# Side-chain changes in a minibinder against an ASCH domain

An arginine on a loop lends its positive charge to a site that also includes hydrophobic side chains from strands and a helix. The site belongs to an ASCH domain-containing protein from Pseudomonadota, the target of a 68-residue minibinder. All structures and binding effects described here come from computation, and none has been measured.

Target sequence: MKPPAPYENAVTFQFGDSPELADELLALVLSGAKTATCGAMRDFNDKEPAPTVGRRDVVLDGQGRPACVIETVSVVIQRFDQVDEAFAVAEGEGPYEAWRDGHIAYFERNGGYRPDMLLACERFRVVEVFER

Starting binder: EMTQEELEKLYKDKVQEKKNLPEDIKLLKKYLKKEGGNSEEAKRLIIRHKERLIEVKQEIKETWEAMQ

Predicted complex (target, then binder):
């Protein structure tokens, strides 16, 4: 599905690694509970590049439909074991332990976990929500 | 007071860390060139990773000696 104007050429992505998780995390963004996200540095590529401050990306729902636009406000490159509670809570998935355990499980499914793996940790704001 | 089993695990973990550090340095350098250009965090991480690589090589040697 194609993003609407003016976002036809924006980077697009789904949160998580399943349609169900993508919908759950998107709902947290739309409610305001999720204002941060992270990705492993090893996973970025030309189609889904590492975040840069000011870039506007289109978030897709679990069916691949454009749902909203987020703008990257800050980026911190750090180790998994350096992520603090404030950032973890900003991801909207509960307290630090819930964030840690959920992300360990996620990375184990997606290329392996290690405590010192490098993350790009981004904070963002929602700048547009598309009609559904 | 580490057991032989604990020493062997520590040794394997440090050898794996030594293999991972150059790969992480490559990721950080790629990020600096392509996306950030001016990320002070990435620059500091490269320095720390290079320093850690020196340290872990010595720790591997010490762990090996302790296993003998």
């Amino acid at each position: 599905m194609k993003p609407p104007a003016p976002y036809e050429n924006a980077v697009t992505f789904q949160f998580g690694d399943s349609p169900e998780l993508a919908d759950e995390l998107l709902a947290l963004v739309l409610s305001g509970a999720k204002t941060a996200t992270c990705g492993a540095m090893r996973d970025f590529n030309d189609k889904e590049p590492a975040p840069t401050v000011g870039r506007r990306d289109v978030v897709l729902d679990g069916q691949g439909r454009p749902a909203c636009v987020i703008e990257t406000v800050s980026v911190v490159i750090q180790r998994f074991d350096q992520v603090d509670e404030a950032f973890a809570v900003a991801e909207g998935e509960g307290p630090y332990e819930a964030w840690r355990d959920g992300h360990i499980a996620y990375f184990e499914r997606n290329g392996g976990y290690r405590p010192d793996m490098l993350l790009a940790c981004e904070r963002f704001r929602v700048v547009e929500v598309f009609e559904r | 007071e580490m057991t032989q089993e604990e020493l062997e695990k520590l040794y394997k973990d440090k050898v794996q860390e030594k293999k991972n550090l150059p790969e992480d340095i490559k990721l950080l350098k790629k990020y600096l060139k392509k996306e950030g250009g001016n990320s002070e965090e990435a620059k500091r991480l490269i320095i720390r990773h290079k320093e850690r690589l020196i340290e872990v090589k010595q720790e591997i040697k010490e762990t090996w000696e302790a296993m003998q």

Binder helix 1 supplies most of the starting interface. Its N20 and D24 meet target R114, its L27, L28 and Y31 pack against the target, and its K34 forms a salt bridge with target D46. From helix 2, binder L45 rests on target I77. Each variant is made from and compared with the template, the best design so far, and every change is in the binder.

## D24E/Y31R

Under D24E/Y31R, the predicted affinity moves sharply downward. In the template, D24 forms a salt bridge with target R114 and touches L118, while binder Y31 lies against target M41, A50 and I77. The variant cannot be placed reliably. A longer acid may misalign the bridge, and arginine may suit the nonpolar patch poorly, but these effects cannot be separated.

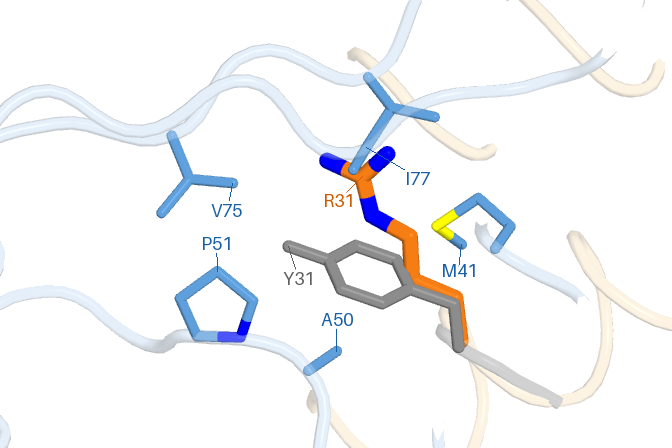
Y31R overlaid on the template pose, with the old side chain gray, the new one orange, and target M41, A50, P51, V75 and I77 blue. The close-ups each come from a single predicted structure, whose polar contacts are dashed; a bond that most other predictions lack is treated as absent in the text.

## L27D/E35D

On this prediction, L27D/E35D would make binding stronger. Binder D27 packs against target M41 and R42 as leucine does, while the shortened D35 only grazes target T52. Elsewhere, binder K30 gains a hydrogen bond to the backbone of target F44, and binder H49 meets target L118. An acid may complement R42, although neither change can be credited alone. This variant becomes the template.

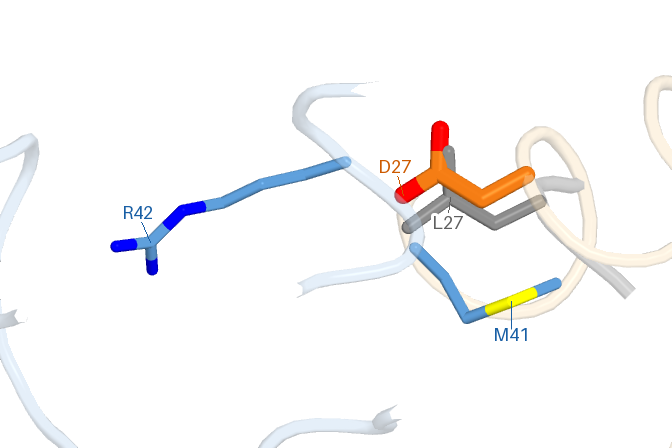
L27D beside target M41 and R42.

## D24A

Predicted engagement of the target by the D24A variant wanes greatly. Alanine cannot form the salt bridge to target R114, and the binder adopts a different pose, with A24 against target V53. The aspartate therefore seems to help set the binder's position.

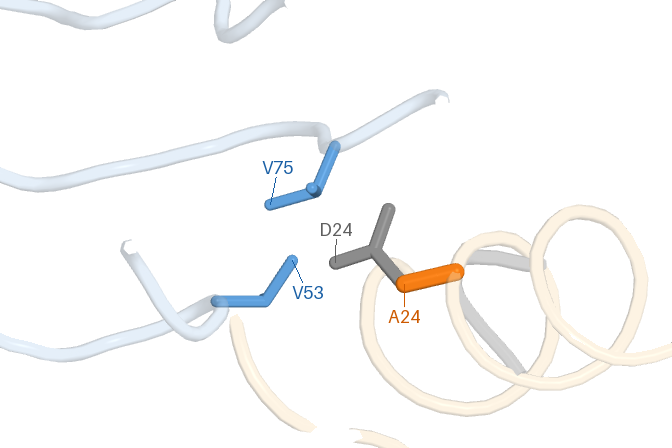
D24A near target V53 and V75, with the template overlaid on the new pose.

## D24W

Within the binder, the D24W change greatly decreases the computed affinity. A bulky neutral ring replaces the small acid that meets target R114 and L118, and no dependable pose emerges. Lost charge pairing and crowding are both plausible causes.

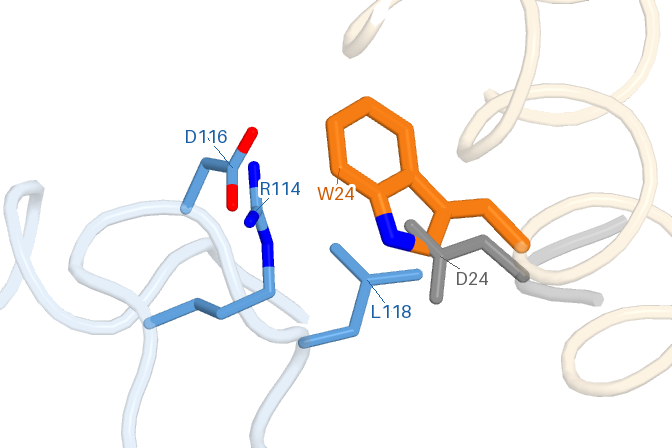
D24W with target R114, D116 and L118.

## D27E

Under D27E, the modelled affinity falls steeply. Glutamate still touches target R42 but leaves M41, and binder K30 loses its hydrogen bond to the backbone of target F44. Because the charge is conserved, the placement of the carboxylate probably matters.

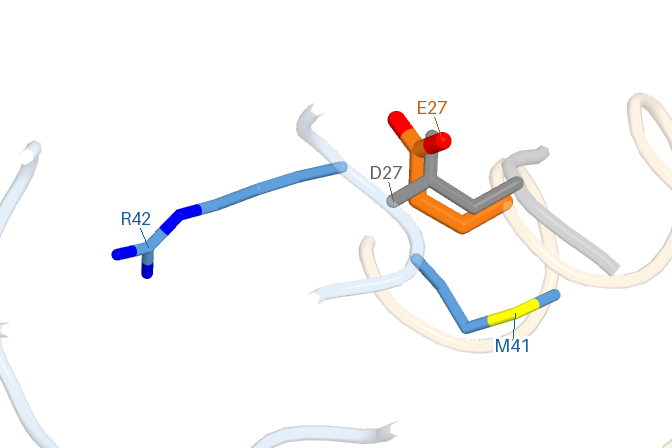
D27E beside target M41 and R42.

## D35A

On this prediction, D35A would make binding about the same. Aspartate only brushes target T52, and alanine has no persistent contact, so there is apparently little to lose. The template keeps D35.

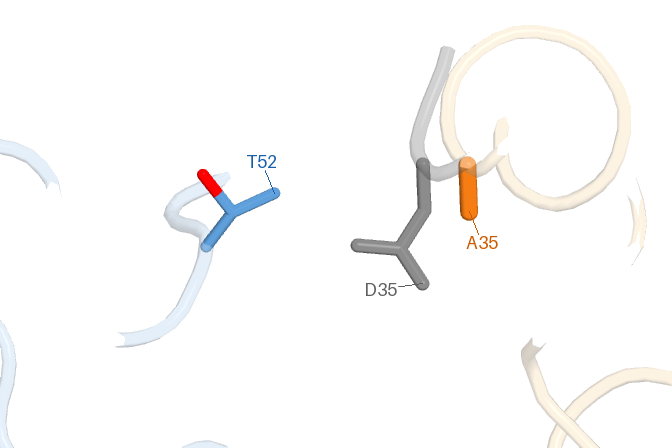
D35A near target T52.

## Y31L

Engagement by the Y31L variant is predicted to weaken greatly. Tyrosine spans target M41, A50 and I77, whereas leucine reaches only M41. Binder E41 also loses its packing against target V76, and a new hydrogen bond from binder N38 to the backbone of target P51 does not compensate. The patch appears to need the breadth of a ring as well as nonpolar character.

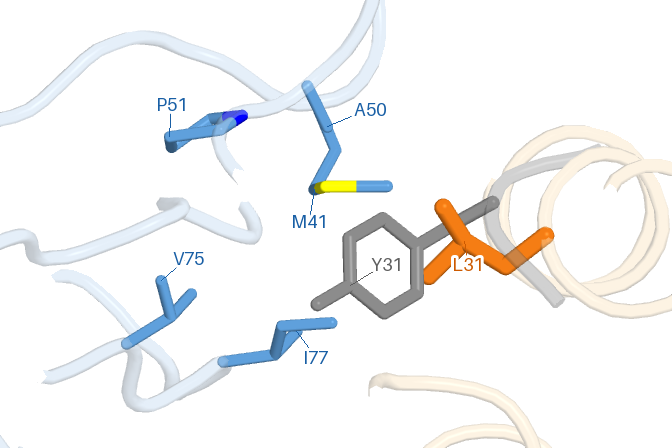
Y31L among target M41, A50, P51, V75 and I77.

## D24N/L45V

Together, the D24N/L45V changes severely decrease the expected affinity, and the binder's placement becomes uncertain. Asparagine resembles aspartate in shape but lacks the charge that pairs with target R114. Valine is shorter than the leucine that reaches target I77, and less favorable in a helix. Either change could be responsible.

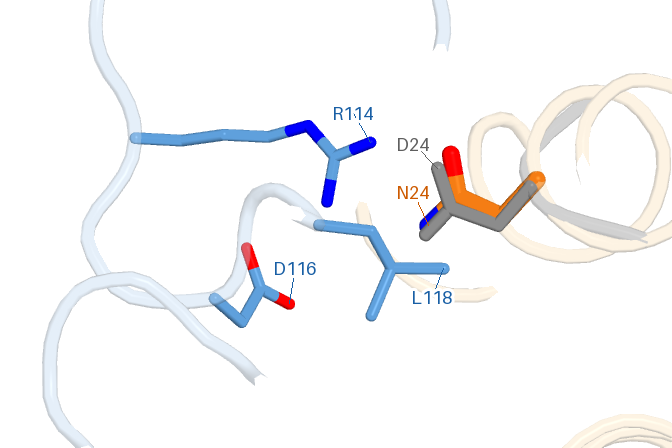
D24N overlaid on the template pose, with target R114, D116 and L118.

## D35Q

Under D35Q, the predicted affinity moves upward. Glutamine lightly touches target P51 as well as T52, where aspartate grazes only T52. A longer, neutral polar side chain may fit this loop better, though such faint contacts hardly explain the gain. Q35 joins the template.

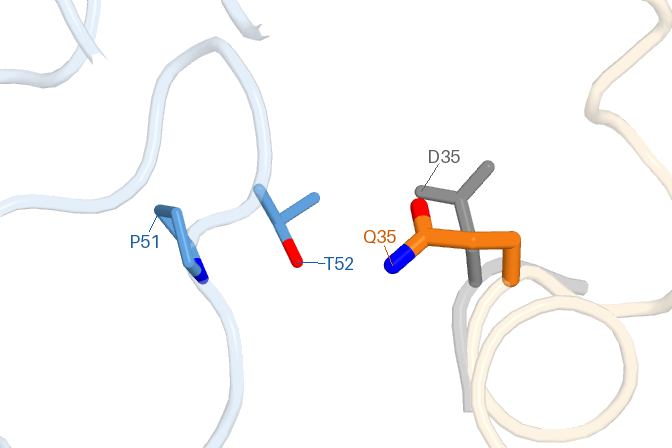
D35Q beside target P51 and T52.

## Y31K/E41V

On this prediction, Y31K/E41V would make binding much weaker. In the template, Y31 covers the patch around target M41, while binder E41 packs against target V76 and I77 and hydrogen-bonds to the I77 backbone. The variant has no reliable pose. Lysine is probably a poor substitute for the ring, but valine may contribute to the loss.

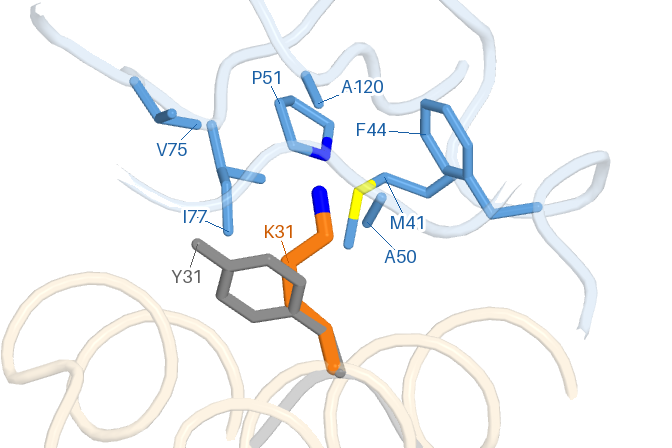
Y31K overlaid on the template pose, with target residues including M41, F44, A50 and I77.

## D27Y/L45I

Modelled engagement by the D27Y/L45I variant wanes. Binder Y27 still meets target M41 and R42, and binder I45 still meets target I77, so the contacts leave the result unexplained. Removing the charge near R42 or introducing a β-branched residue into helix 2 might be the cost.

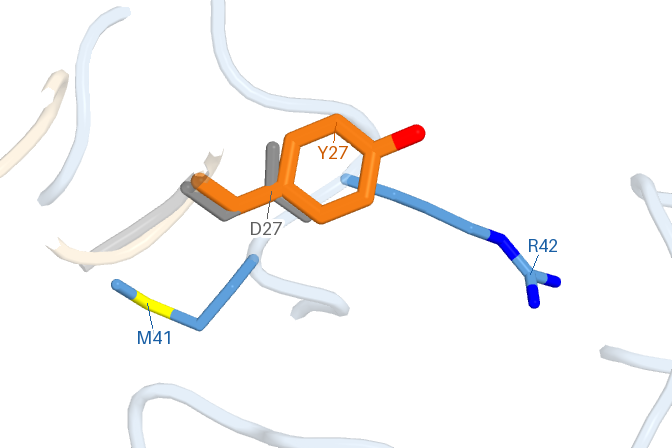
D27Y beside target M41 and R42.

## D24H

The D24H change decreases the binder's predicted affinity. Histidine gives up the salt bridge to target R114, but packs against D116 and L118 and hydrogen-bonds to the D116 backbone. Binder N20 gains a hydrogen bond to target D116, and binder E17 no longer sits near that like charge. Binder L28 picks up target I77, while binder H49 loses target L118. The new contacts seem to replace the bridge only in part.

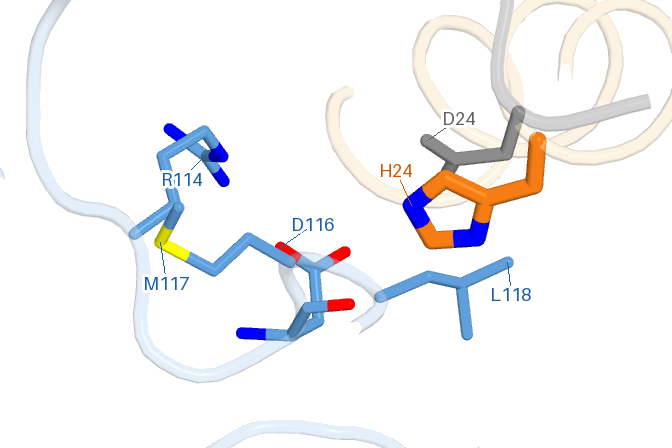
D24H with target R114, D116, M117 and L118.

## N20I/D24A

Under N20I/D24A, the computed affinity drops sharply. The polar side chains that meet target R114 become nonpolar, and no convincing pose remains. D24A is already very damaging alone in an earlier template, and isoleucine evidently does not rescue it.

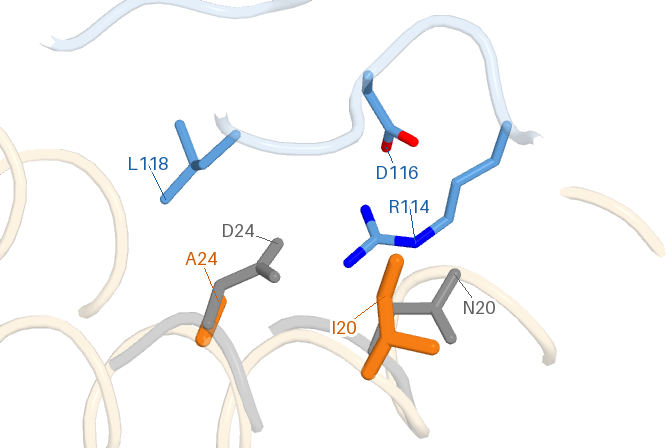
N20I/D24A overlaid on the template pose, with target R114, D116 and L118.

## L45Y

On this prediction, L45Y would leave binding essentially unchanged. Tyrosine keeps the packing against target I77, adds a hydrogen bond to its backbone and reaches target L118. Binder L28 also gains contact with I77. The cost of accommodating a larger, more polar group may offset these additions, and the template retains L45.

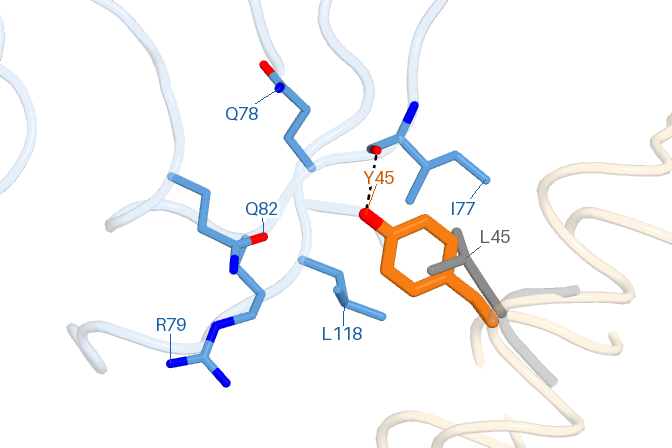
L45Y among target I77, Q78, R79, Q82 and L118.

## E41S

Predicted engagement by the E41S variant intensifies. Like glutamate, serine packs against target V76 and I77 and hydrogen-bonds to the I77 backbone. Binder Q35 gains a hydrogen bond to target T52, while binder D27 loses contact with target R42 and binder K30 loses its bond to target F44. A small neutral residue may sit more easily against the strand, letting the binder settle differently. S41 is carried forward.

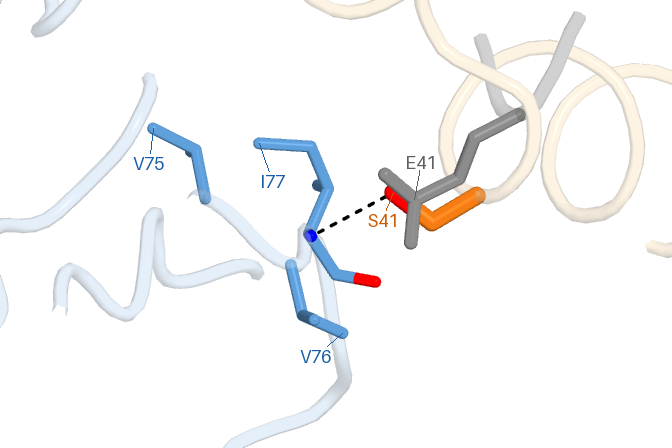
E41S beside target V75, V76 and I77.

## E1M

Within the binder, the E1M change does not appreciably alter the expected affinity. Neither residue at this terminal position makes lasting contact with the target, and the template keeps E1.

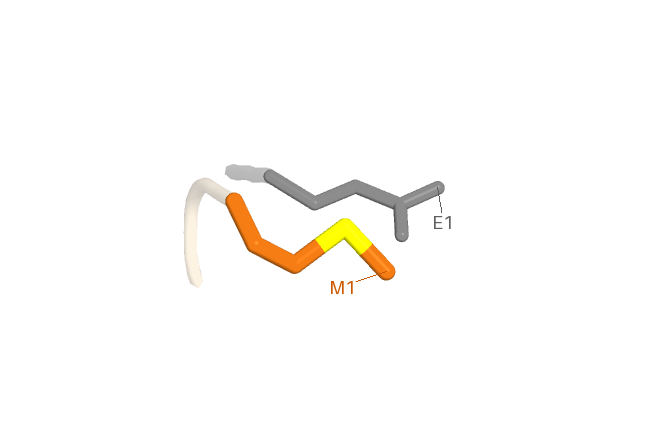
E1M, with no target residue close enough to be drawn.

## The L27D/E35Q/E41S design

The best design of the series differs from the start by L27D/E35Q/E41S. It is predicted to bind far better, and its interface is modelled with confidence.

Final binder: EMTQEELEKLYKDKVQEKKNLPEDIKDLKKYLKKQGGNSESAKRLIIRHKERLIEVKQEIKETWEAMQ

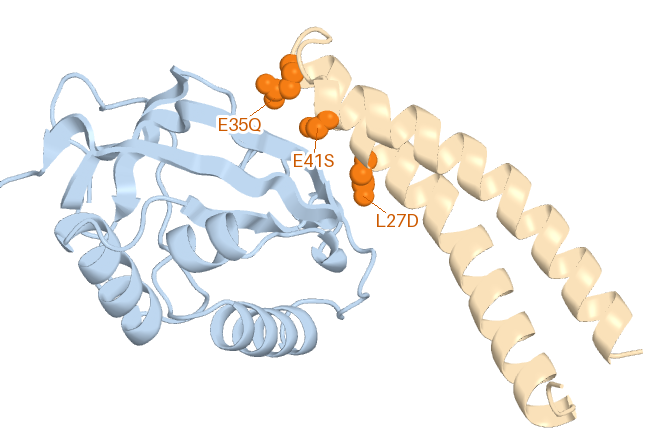
The whole final complex, with the target pale blue, the binder pale orange and the side chains changed by L27D/E35Q/E41S as orange spheres.

## What this target wants from a binder

The predictions chiefly favor aspartate at binder position 24, paired with target R114, and tyrosine at 31, spread across target M41, A50 and I77. Around these, the favored design keeps binder N20 against target R114, binder L28 and H49 against target L118, and binder K34 paired with target D46, although none of these supporting positions is varied alone.

At binder position 41, the predictions prefer serine to glutamate against the target's V76 and I77 strand. At 35 they prefer glutamine to aspartate beside target T52, and at 45 leucine and tyrosine serve about equally. Aspartate is favored over glutamate at 27, though its advantage over leucine is never isolated and it has no steady contact in the final model.

The changes to avoid, on these predictions, are replacing binder D24, exchanging the Y31 ring for an aliphatic or positively charged side chain, and lengthening D27 to glutamate. The site appears to reward charge and nonpolar surface when they come on a side chain of suitable length and shape.